# Fitting a helical minibinder to a spider thyroglobulin type-1 domain

A lone tryptophan, set in a loop rich in methionine, marks this site on a thyroglobulin type-1 domain-containing protein from the spider Araneus ventricosus. An 86-residue minibinder faces it, mainly through helix 4. All structures and binding effects here are computed predictions, not measurements.

Target sequence: MLRSPSASKIWMMPKCHKDGSFQELQCFDNPGPDDCMCVYKNGEALTRLHQGLNITQCFCYAIAYERYLKNKGAGIMKCDGSGYFKPLQCPWNSNKCSCVSRYGEEVAPPSNDRKSCDDVAHLL

Starting binder: GERERLAREALRAMAEVLKGRAKYVDLAEVKRLEREATESDDLEEVYERLVAVKKRMAAKYPNNMRVKAGVLKFAVFAFAFREAMQ

Structure prediction before any mutation:
């Protein structure tokens, strides 16, 4: 049977903003490194618990989902496990790759020839 | 197969979360969906109906903490369903 993460851990209280929407980062009380997940403001899960991601924040997951909602045909942006953007972004619906900062700001435009972001590492 | 079994378990877990919020949902509808999670051939349709129940509950009781906790718990199993159906 699928269950909530470990019955021995207490999921006491959802964390919310003043307006009642969910905060993006949701963790168990006294969490270990893999006891957090990212949710959207309406409570929909953006990651799963206990995947070995060791999420520390949800910046990339939340922005990537917002962009998907605005354009369902856009490629999915790549996040690292901790919740920041990976530098090299290669949408599946394009043969071009770009570079973005850890906060998702473009630092090198899409190009057919881009294989890494080493040339712009100082801007990441 | 294994994926179908996991998907049905996720659907039943989603229904179980809603049954725990019986005061805030149509309990007969949820119990029917729980049975369909085992018996139906159209798992996506059962999933969509469970999501609709959760959405109505959340919209009607937006500031209720048991409802908010249920929404979060439901999301864990809804994600598991989507993974199983990939």
């Amino acid at each position: 049977m699928l269950r909530s993460p470990s019955a021995s851990k207490i999921w006491m209280m959802p964390k919310c903003h003043k307006d009642g929407s969910f905060q993006e980062l949701q963790c168990f009380d006294n969490p270990g490194p893999d006891d957090c997940m990212c949710v959207y403001k309406n409570g929909e899960a953006l990651t799963r618990l206990h995947q070995g991601l060791n999420i520390t924040q949800c910046f990339c997951y939340a922005i990537a989902y917002e962009r998907y909602l605005k354009n369902k045909g856009a490629g999915i942006m790549k996040c690292d496990g901790s919740g920041y953007f990976k530098p090299l972004q290669c949408p599946w619906n394009s043969n071009k790759c770009s570079c973005v900062s850890r906060y998702g700001e473009e630092v090198a435009p899409p190009s057919n020839d881009r294989k890494s972001c080493d040339d712009v590492a100082h801007l990441l | 197969g294994e994926r179908e079994r996991l998907a049905r378990e996720a659907l039943r877990a989603m229904a179980e979360v809603l049954k725990g919020r019986a005061k805030y949902v149509d309990l007969a509808e949820v119990k029917r969906l729980e049975r369909e999670a085992t018996e139906s051939d159209d798992l996506e349709e059962v999933y969509e109906r469970l999501v609709a129940v959760k959405k109505r509950m959340a919209a009607k009781y937006p500031n209720n903490m048991r409802v908010k906790a249920g929404v979060l718990k439901f999301a864990v199993f809804a994600f598991a369903f989507r993974e199983a159906m990939q």

Each mutant is built on the running best and compared with it.

## Helix 4 against target Pro14 and Phe22

Problem: Binder Lys68 lies against target Pro14, Cys16 and Phe22 and hydrogen-bonds to the target's Gly20 backbone. Binder Leu72 meets target Pro14 and Gln26, and binder Phe77 meets target Leu2. What do Lys68Arg, Leu72Phe and Phe77Met do together?

Solution: The mutant ranks far lower, with no reliable placement on the target. Bulkier side chains may crowd target Pro14, but no single swap can be blamed.

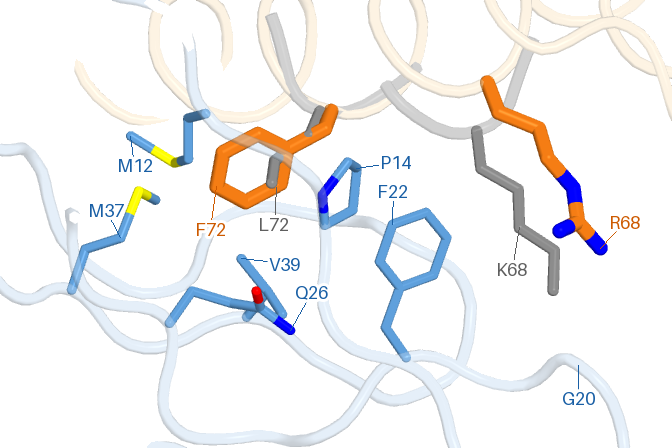
Leu72Phe and Lys68Arg near target Pro14, Gly20 and Phe22, with old side chains gray, new ones orange and target residues blue. Here and below, any dashes link polar atoms that lie close in one sampled model; the text counts only contacts that most of the models share.

Problem: What if the only swap is Leu72Tyr, putting an aromatic ring where leucine meets target Pro14 and Gln26?

Solution: Predicted binding is greatly reduced, and the binder's position becomes uncertain. The rigid ring probably fits this spot less well than leucine's branched tip.

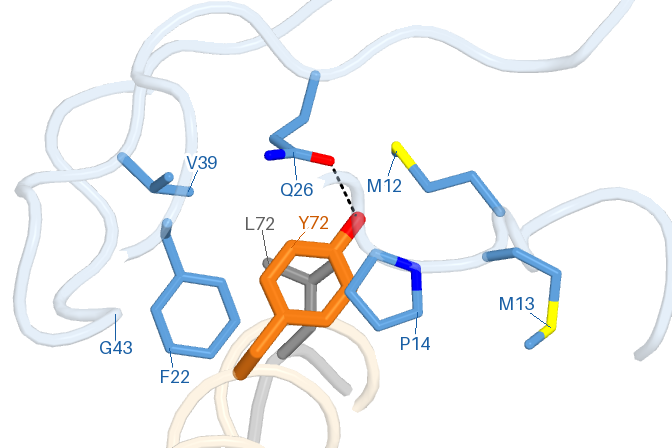
Leu72Tyr among target Met12, Pro14, Phe22 and Gln26.

Problem: Besides Leu72's contacts, binder Phe79 rests along target Ala45 to Arg48, while binder Lys73 has no lasting partner. How do Leu72Arg, Lys73Ala and Phe79Gln fare?

Solution: The modelled interface deteriorates sharply, leaving no trustworthy arrangement. Making two hydrophobic contact residues polar is a plausible cause, and the starting design remains the running best.

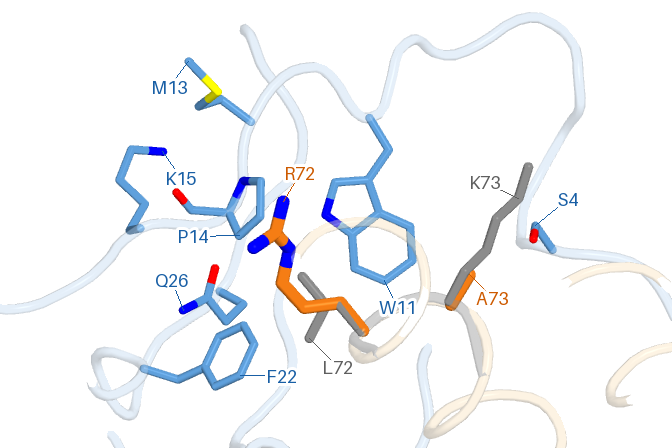
Leu72Arg and Lys73Ala, overlaid on the earlier design's pose, near target Trp11, Pro14 and Phe22.

## Along the length of helix 4

Problem: Binder Arg66 makes no consistent contact with the target. Does reversing its charge with Arg66Glu matter?

Solution: Predicted binding is essentially unchanged, and the swap is not kept. Glu66 also finds no partner, which probably explains the tolerance. Elsewhere, binder Glu9 leaves target Met1.

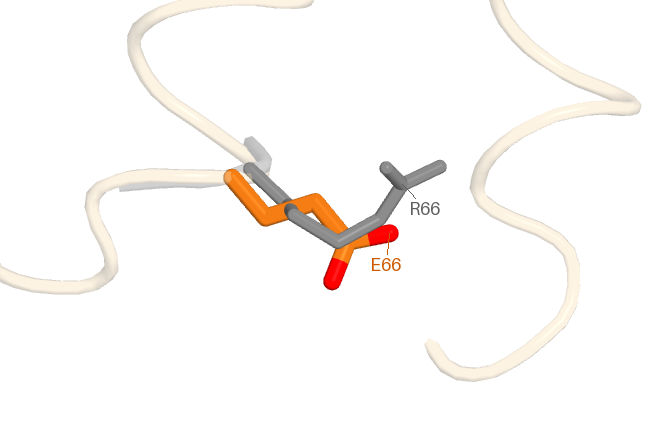
Arg66Glu, with no target residue near enough to draw.

Problem: Binder Ala75 just grazes target Gly43 and Ala45. What happens when Ala75Ser accompanies Arg66Glu?

Solution: The modelled interface improves, and both swaps enter the running best. Ser75 hydrogen-bonds to the backbone of target Gly43 and rests against target Glu44. Since Arg66Glu alone was neutral, serine is the likely contributor: its hydroxyl reaches exposed backbone while adding little bulk.

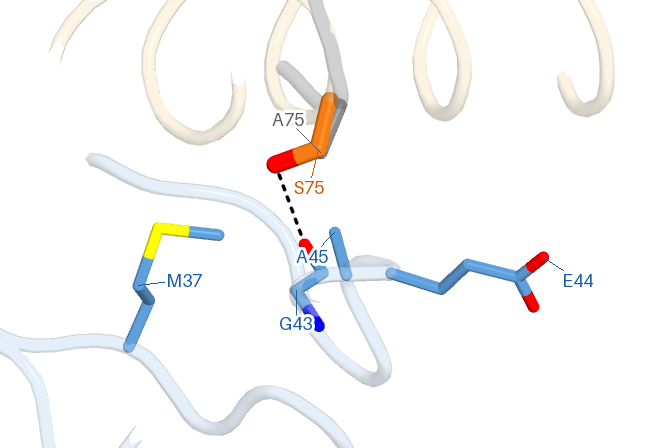
Ala75Ser beside target Gly43, Glu44 and Ala45.

Problem: Binder Leu72 now touches target Met12, Pro14, Phe22 and Gln26. How does Leu72Trp, with its broad indole ring, compare?

Solution: It is predicted to impair binding severely, and no dependable binding mode emerges. Extra hydrophobic surface presumably helps only when its shape matches the space available.

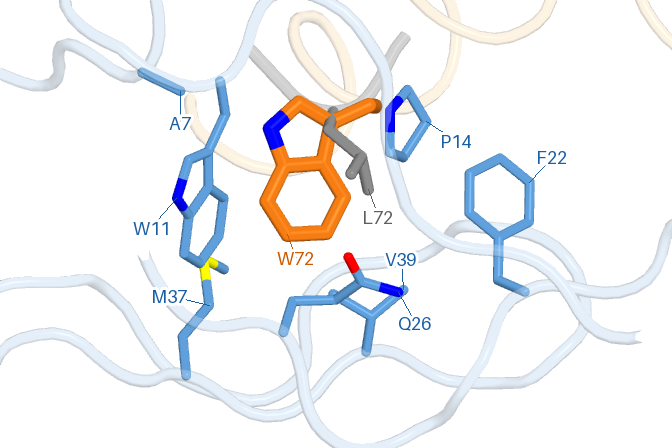
Leu72Trp near target Trp11, Pro14, Phe22 and Gln26.

## Facing the target's N-terminal stretch

Problem: Binder Arg21 sits in the loop after helix 1 without a steady target partner. What does Arg21Phe do?

Solution: The mutant ranks higher and becomes the running best. Phe21 makes no steady target contact in this model either, so the contacts do not explain the gain.

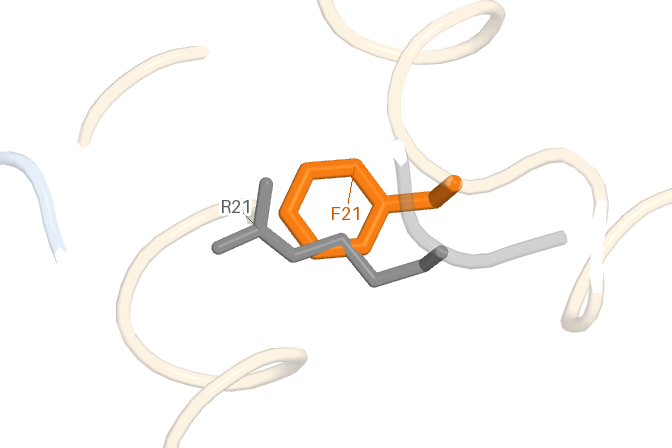
Arg21Phe, with no target residue within drawing range.

Problem: Binder Met65 touches target Pro14, Lys68 spans target Pro14, Cys16, Gly20 and Phe22, and Arg82 hydrogen-bonds to the target's Ala45 backbone. What follows from Met65Glu, Lys68His and Arg82Phe?

Solution: Predicted binding is much reduced, and the binder cannot be placed with confidence. Histidine lacks lysine's reach, phenylalanine's side chain cannot donate a hydrogen bond, and glutamate brings charge to a nonpolar contact. Any of these could contribute.

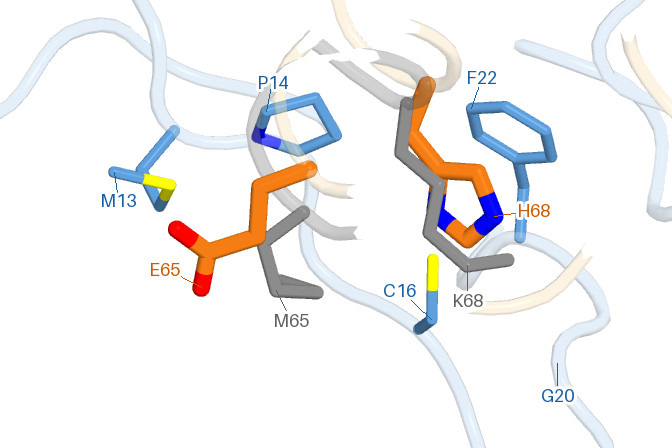
Lys68His and Met65Glu near target Pro14, Cys16, Gly20 and Phe22.

Problem: Binder Lys73 now leans on target Trp11. How does the uncharged amide of Lys73Gln compare?

Solution: The mutant ranks about level and is set aside. Gln73 still leans on the tryptophan, suggesting that this contact needs no charge. The binder shifts: its Leu72 and Val76 gain target Met12 and Leu49 respectively, while its Glu83 stops packing against target Arg48.

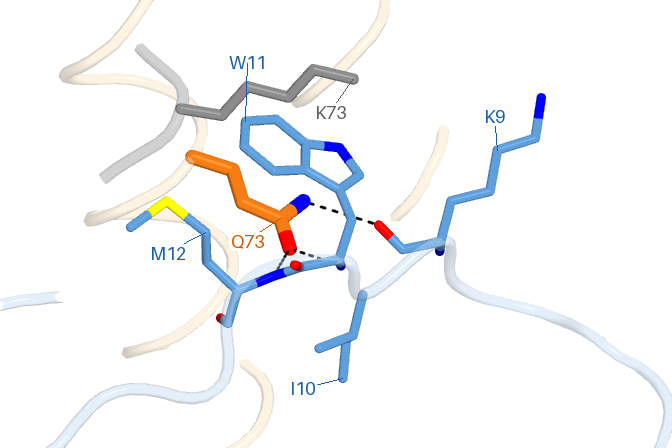
Lys73Gln beside target Lys9, Ile10, Trp11 and Met12.

Problem: Binder Glu66 brushes target Lys9 and Ile10, and binder Ala69 nestles against target Ile10 and Pro14. What is the effect of Glu66Ser with Ala69Leu?

Solution: The modelled interface deteriorates. Ser66 has no steady contact, and Leu69 keeps target Pro14 but trades Ile10 for Trp11. Leucine may be too large for this close approach, or the acid near target Lys9 may be missed.

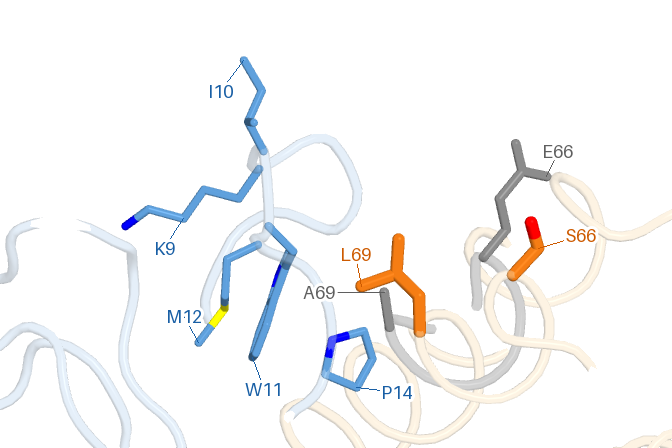
Ala69Leu and Glu66Ser near target Lys9, Ile10, Trp11 and Pro14.

Problem: Binder Gly20, in helix 1, and Ala80, in helix 4, lack steady target contacts, while Lys73 lies on target Trp11. How do Gly20Asp, Lys73Gln and Ala80Asp perform together?

Solution: Predicted binding is improved, and all three are carried forward. Asp20 forms a salt bridge with target Arg3 and touches target Lys9. Gln73 hydrogen-bonds to the backbone of target Lys9, Trp11 and Met12 and lies against Ile10 and Trp11, while Asp80 finds no partner. Binder Leu72 adds target Met12 and Met37, and binder Glu83 loses its packing on target Arg48.

Lys73Gln alone was neutral, so the combination appears to matter. Perhaps Asp20 holds the target's basic stretch where glutamine can pair with its backbone.

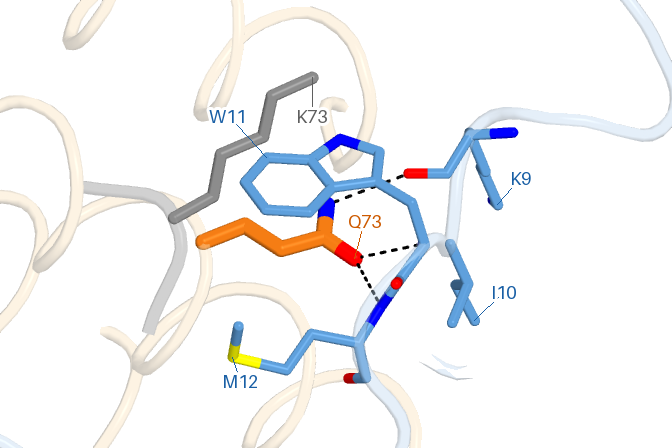
Lys73Gln alongside target Lys9, Ile10, Trp11 and Met12.

## Around target Met12, Pro14 and Met37

Problem: Binder Leu72 is now surrounded by target Met12, Pro14, Phe22, Gln26 and Met37. What does Leu72Trp do in this setting?

Solution: The mutant ranks far lower. Trp72 keeps those neighbours and adds target Val39, and a few contacts appear elsewhere. However, binder Met65 and Lys68 lose target Pro14, and Lys68 also loses target Cys16. The ring probably makes room for itself at the expense of adjacent packing.

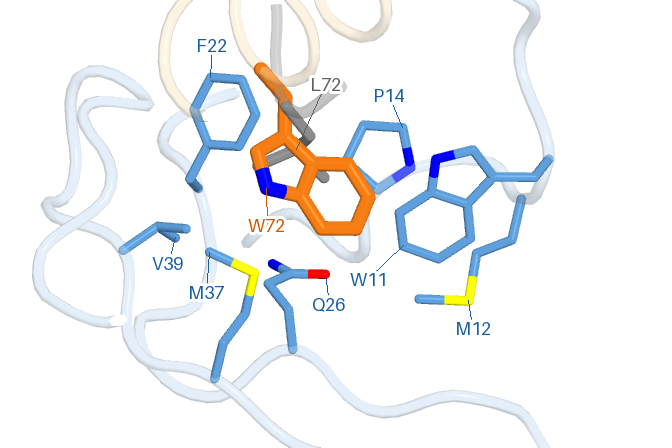
Leu72Trp among target Met12, Pro14, Phe22, Met37 and Val39.

Problem: In the same largely nonpolar pocket, how does the small, polar side chain of Leu72Ser fare?

Solution: The modelled interface deteriorates drastically, and no convincing complex is found. Serine likely leaves a cavity and offers a hydroxyl where hydrocarbon is preferred.

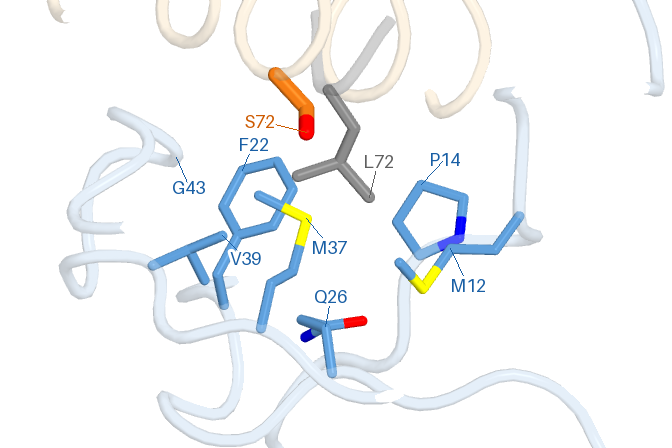
Leu72Ser near target Met12, Pro14, Phe22 and Met37.

Problem: Binder Val76 touches target Trp11, Met37 and Leu49, one helical turn from Leu72 in its pocket. What comes of Leu72Ile with Val76Ala?

Solution: The pair is predicted to impair binding greatly. Ile72 retains target Met12, Phe22 and Gln26 and reaches Val39, but loses Pro14 and Met37. Ala76 merely skims target Ala45. Isoleucine branches closer to the backbone and alanine is shorter, so both may loosen the packing, though their effects cannot be separated.

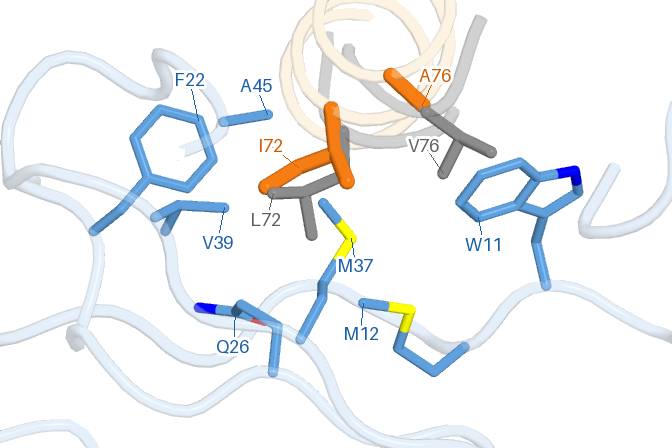
Leu72Ile and Val76Ala near target Trp11, Met12, Phe22, Met37 and Ala45.

Problem: Binder Lys54, in helix 3, lightly touches target Glu44, and binder Glu83 lightly touches target Arg48. What happens when Lys54Asn and Glu83Asp join Leu72Tyr in the pocket?

Solution: Predicted binding is sharply reduced, with no credible position for the binder. Tyrosine is the leading suspect, since it had this effect alone in the starting design.

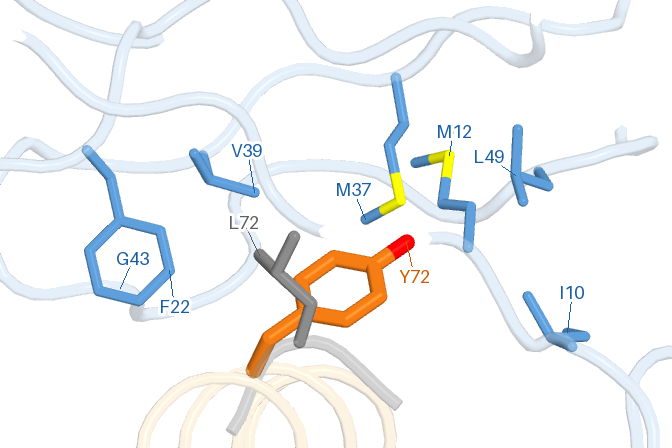
Leu72Tyr among target Met12, Phe22, Met37 and Val39.

Problem: Binder Phe21 has come to rest on target Ile10, and binder Met65 on target Pro14. How do Phe21His and Met65Gln compare?

Solution: The mutant ranks much lower. Neither new residue holds a contact, and the binder shifts, separating its Lys68 from target Pro14 and its Leu72 from target Phe22 and Met37. These peripheral hydrophobic contacts may brace the centre, although neither swap was tested alone.

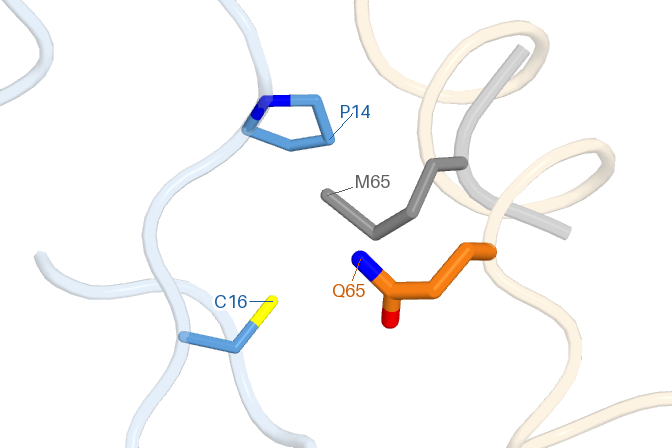
Met65Gln near target Pro14 and Cys16.

## The whole interface

The best design overall carries Gly20Asp, Arg21Phe, Arg66Glu, Lys73Gln, Ala75Ser and Ala80Asp. It ranks far higher than the start, and its interface is confidently predicted.

Final binder: GERERLAREALRAMAEVLKDFAKYVDLAEVKRLEREATESDDLEEVYERLVAVKKRMAAKYPNNMEVKAGVLQFSVFAFDFREAMQ

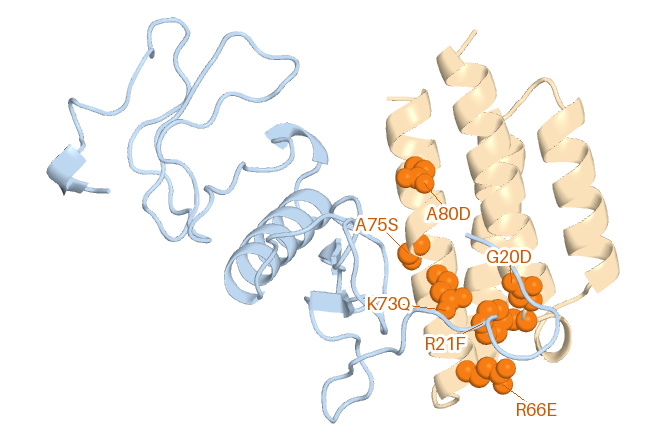
The final complex, with the target pale blue, the binder pale orange and side chains that differ from the start as orange spheres.

The predictions favor a closely fitted hydrophobic centre. Leucine suits binder position 72, among target Met12, Pro14, Phe22, Gln26 and Met37. Around it, they favor keeping binder Met65, Lys68 and the small Ala69 against target Pro14, Val76 against target Trp11 and Met37, Phe79 along target Ala45 to Arg48, and Phe21 on target Ile10. Most of these were changed only in combination, so their individual importance is less certain.

At the rim, the predictions favor side chains that hydrogen-bond to target backbone: binder Ser75 to Gly43, Gln73 to Lys9, Trp11 and Met12, and the original Lys68 and Arg82 to Gly20 and Ala45. Acids complement the target's basic N-terminal stretch, with binder Asp20 pairing with Arg3 and binder Glu66 with Lys9 in the final model.

Above all, the predictions argue against aromatic or small polar residues at binder position 72. More tentatively, they discourage enlarging Ala69, trimming Val76 or making the surrounding hydrophobic contacts polar.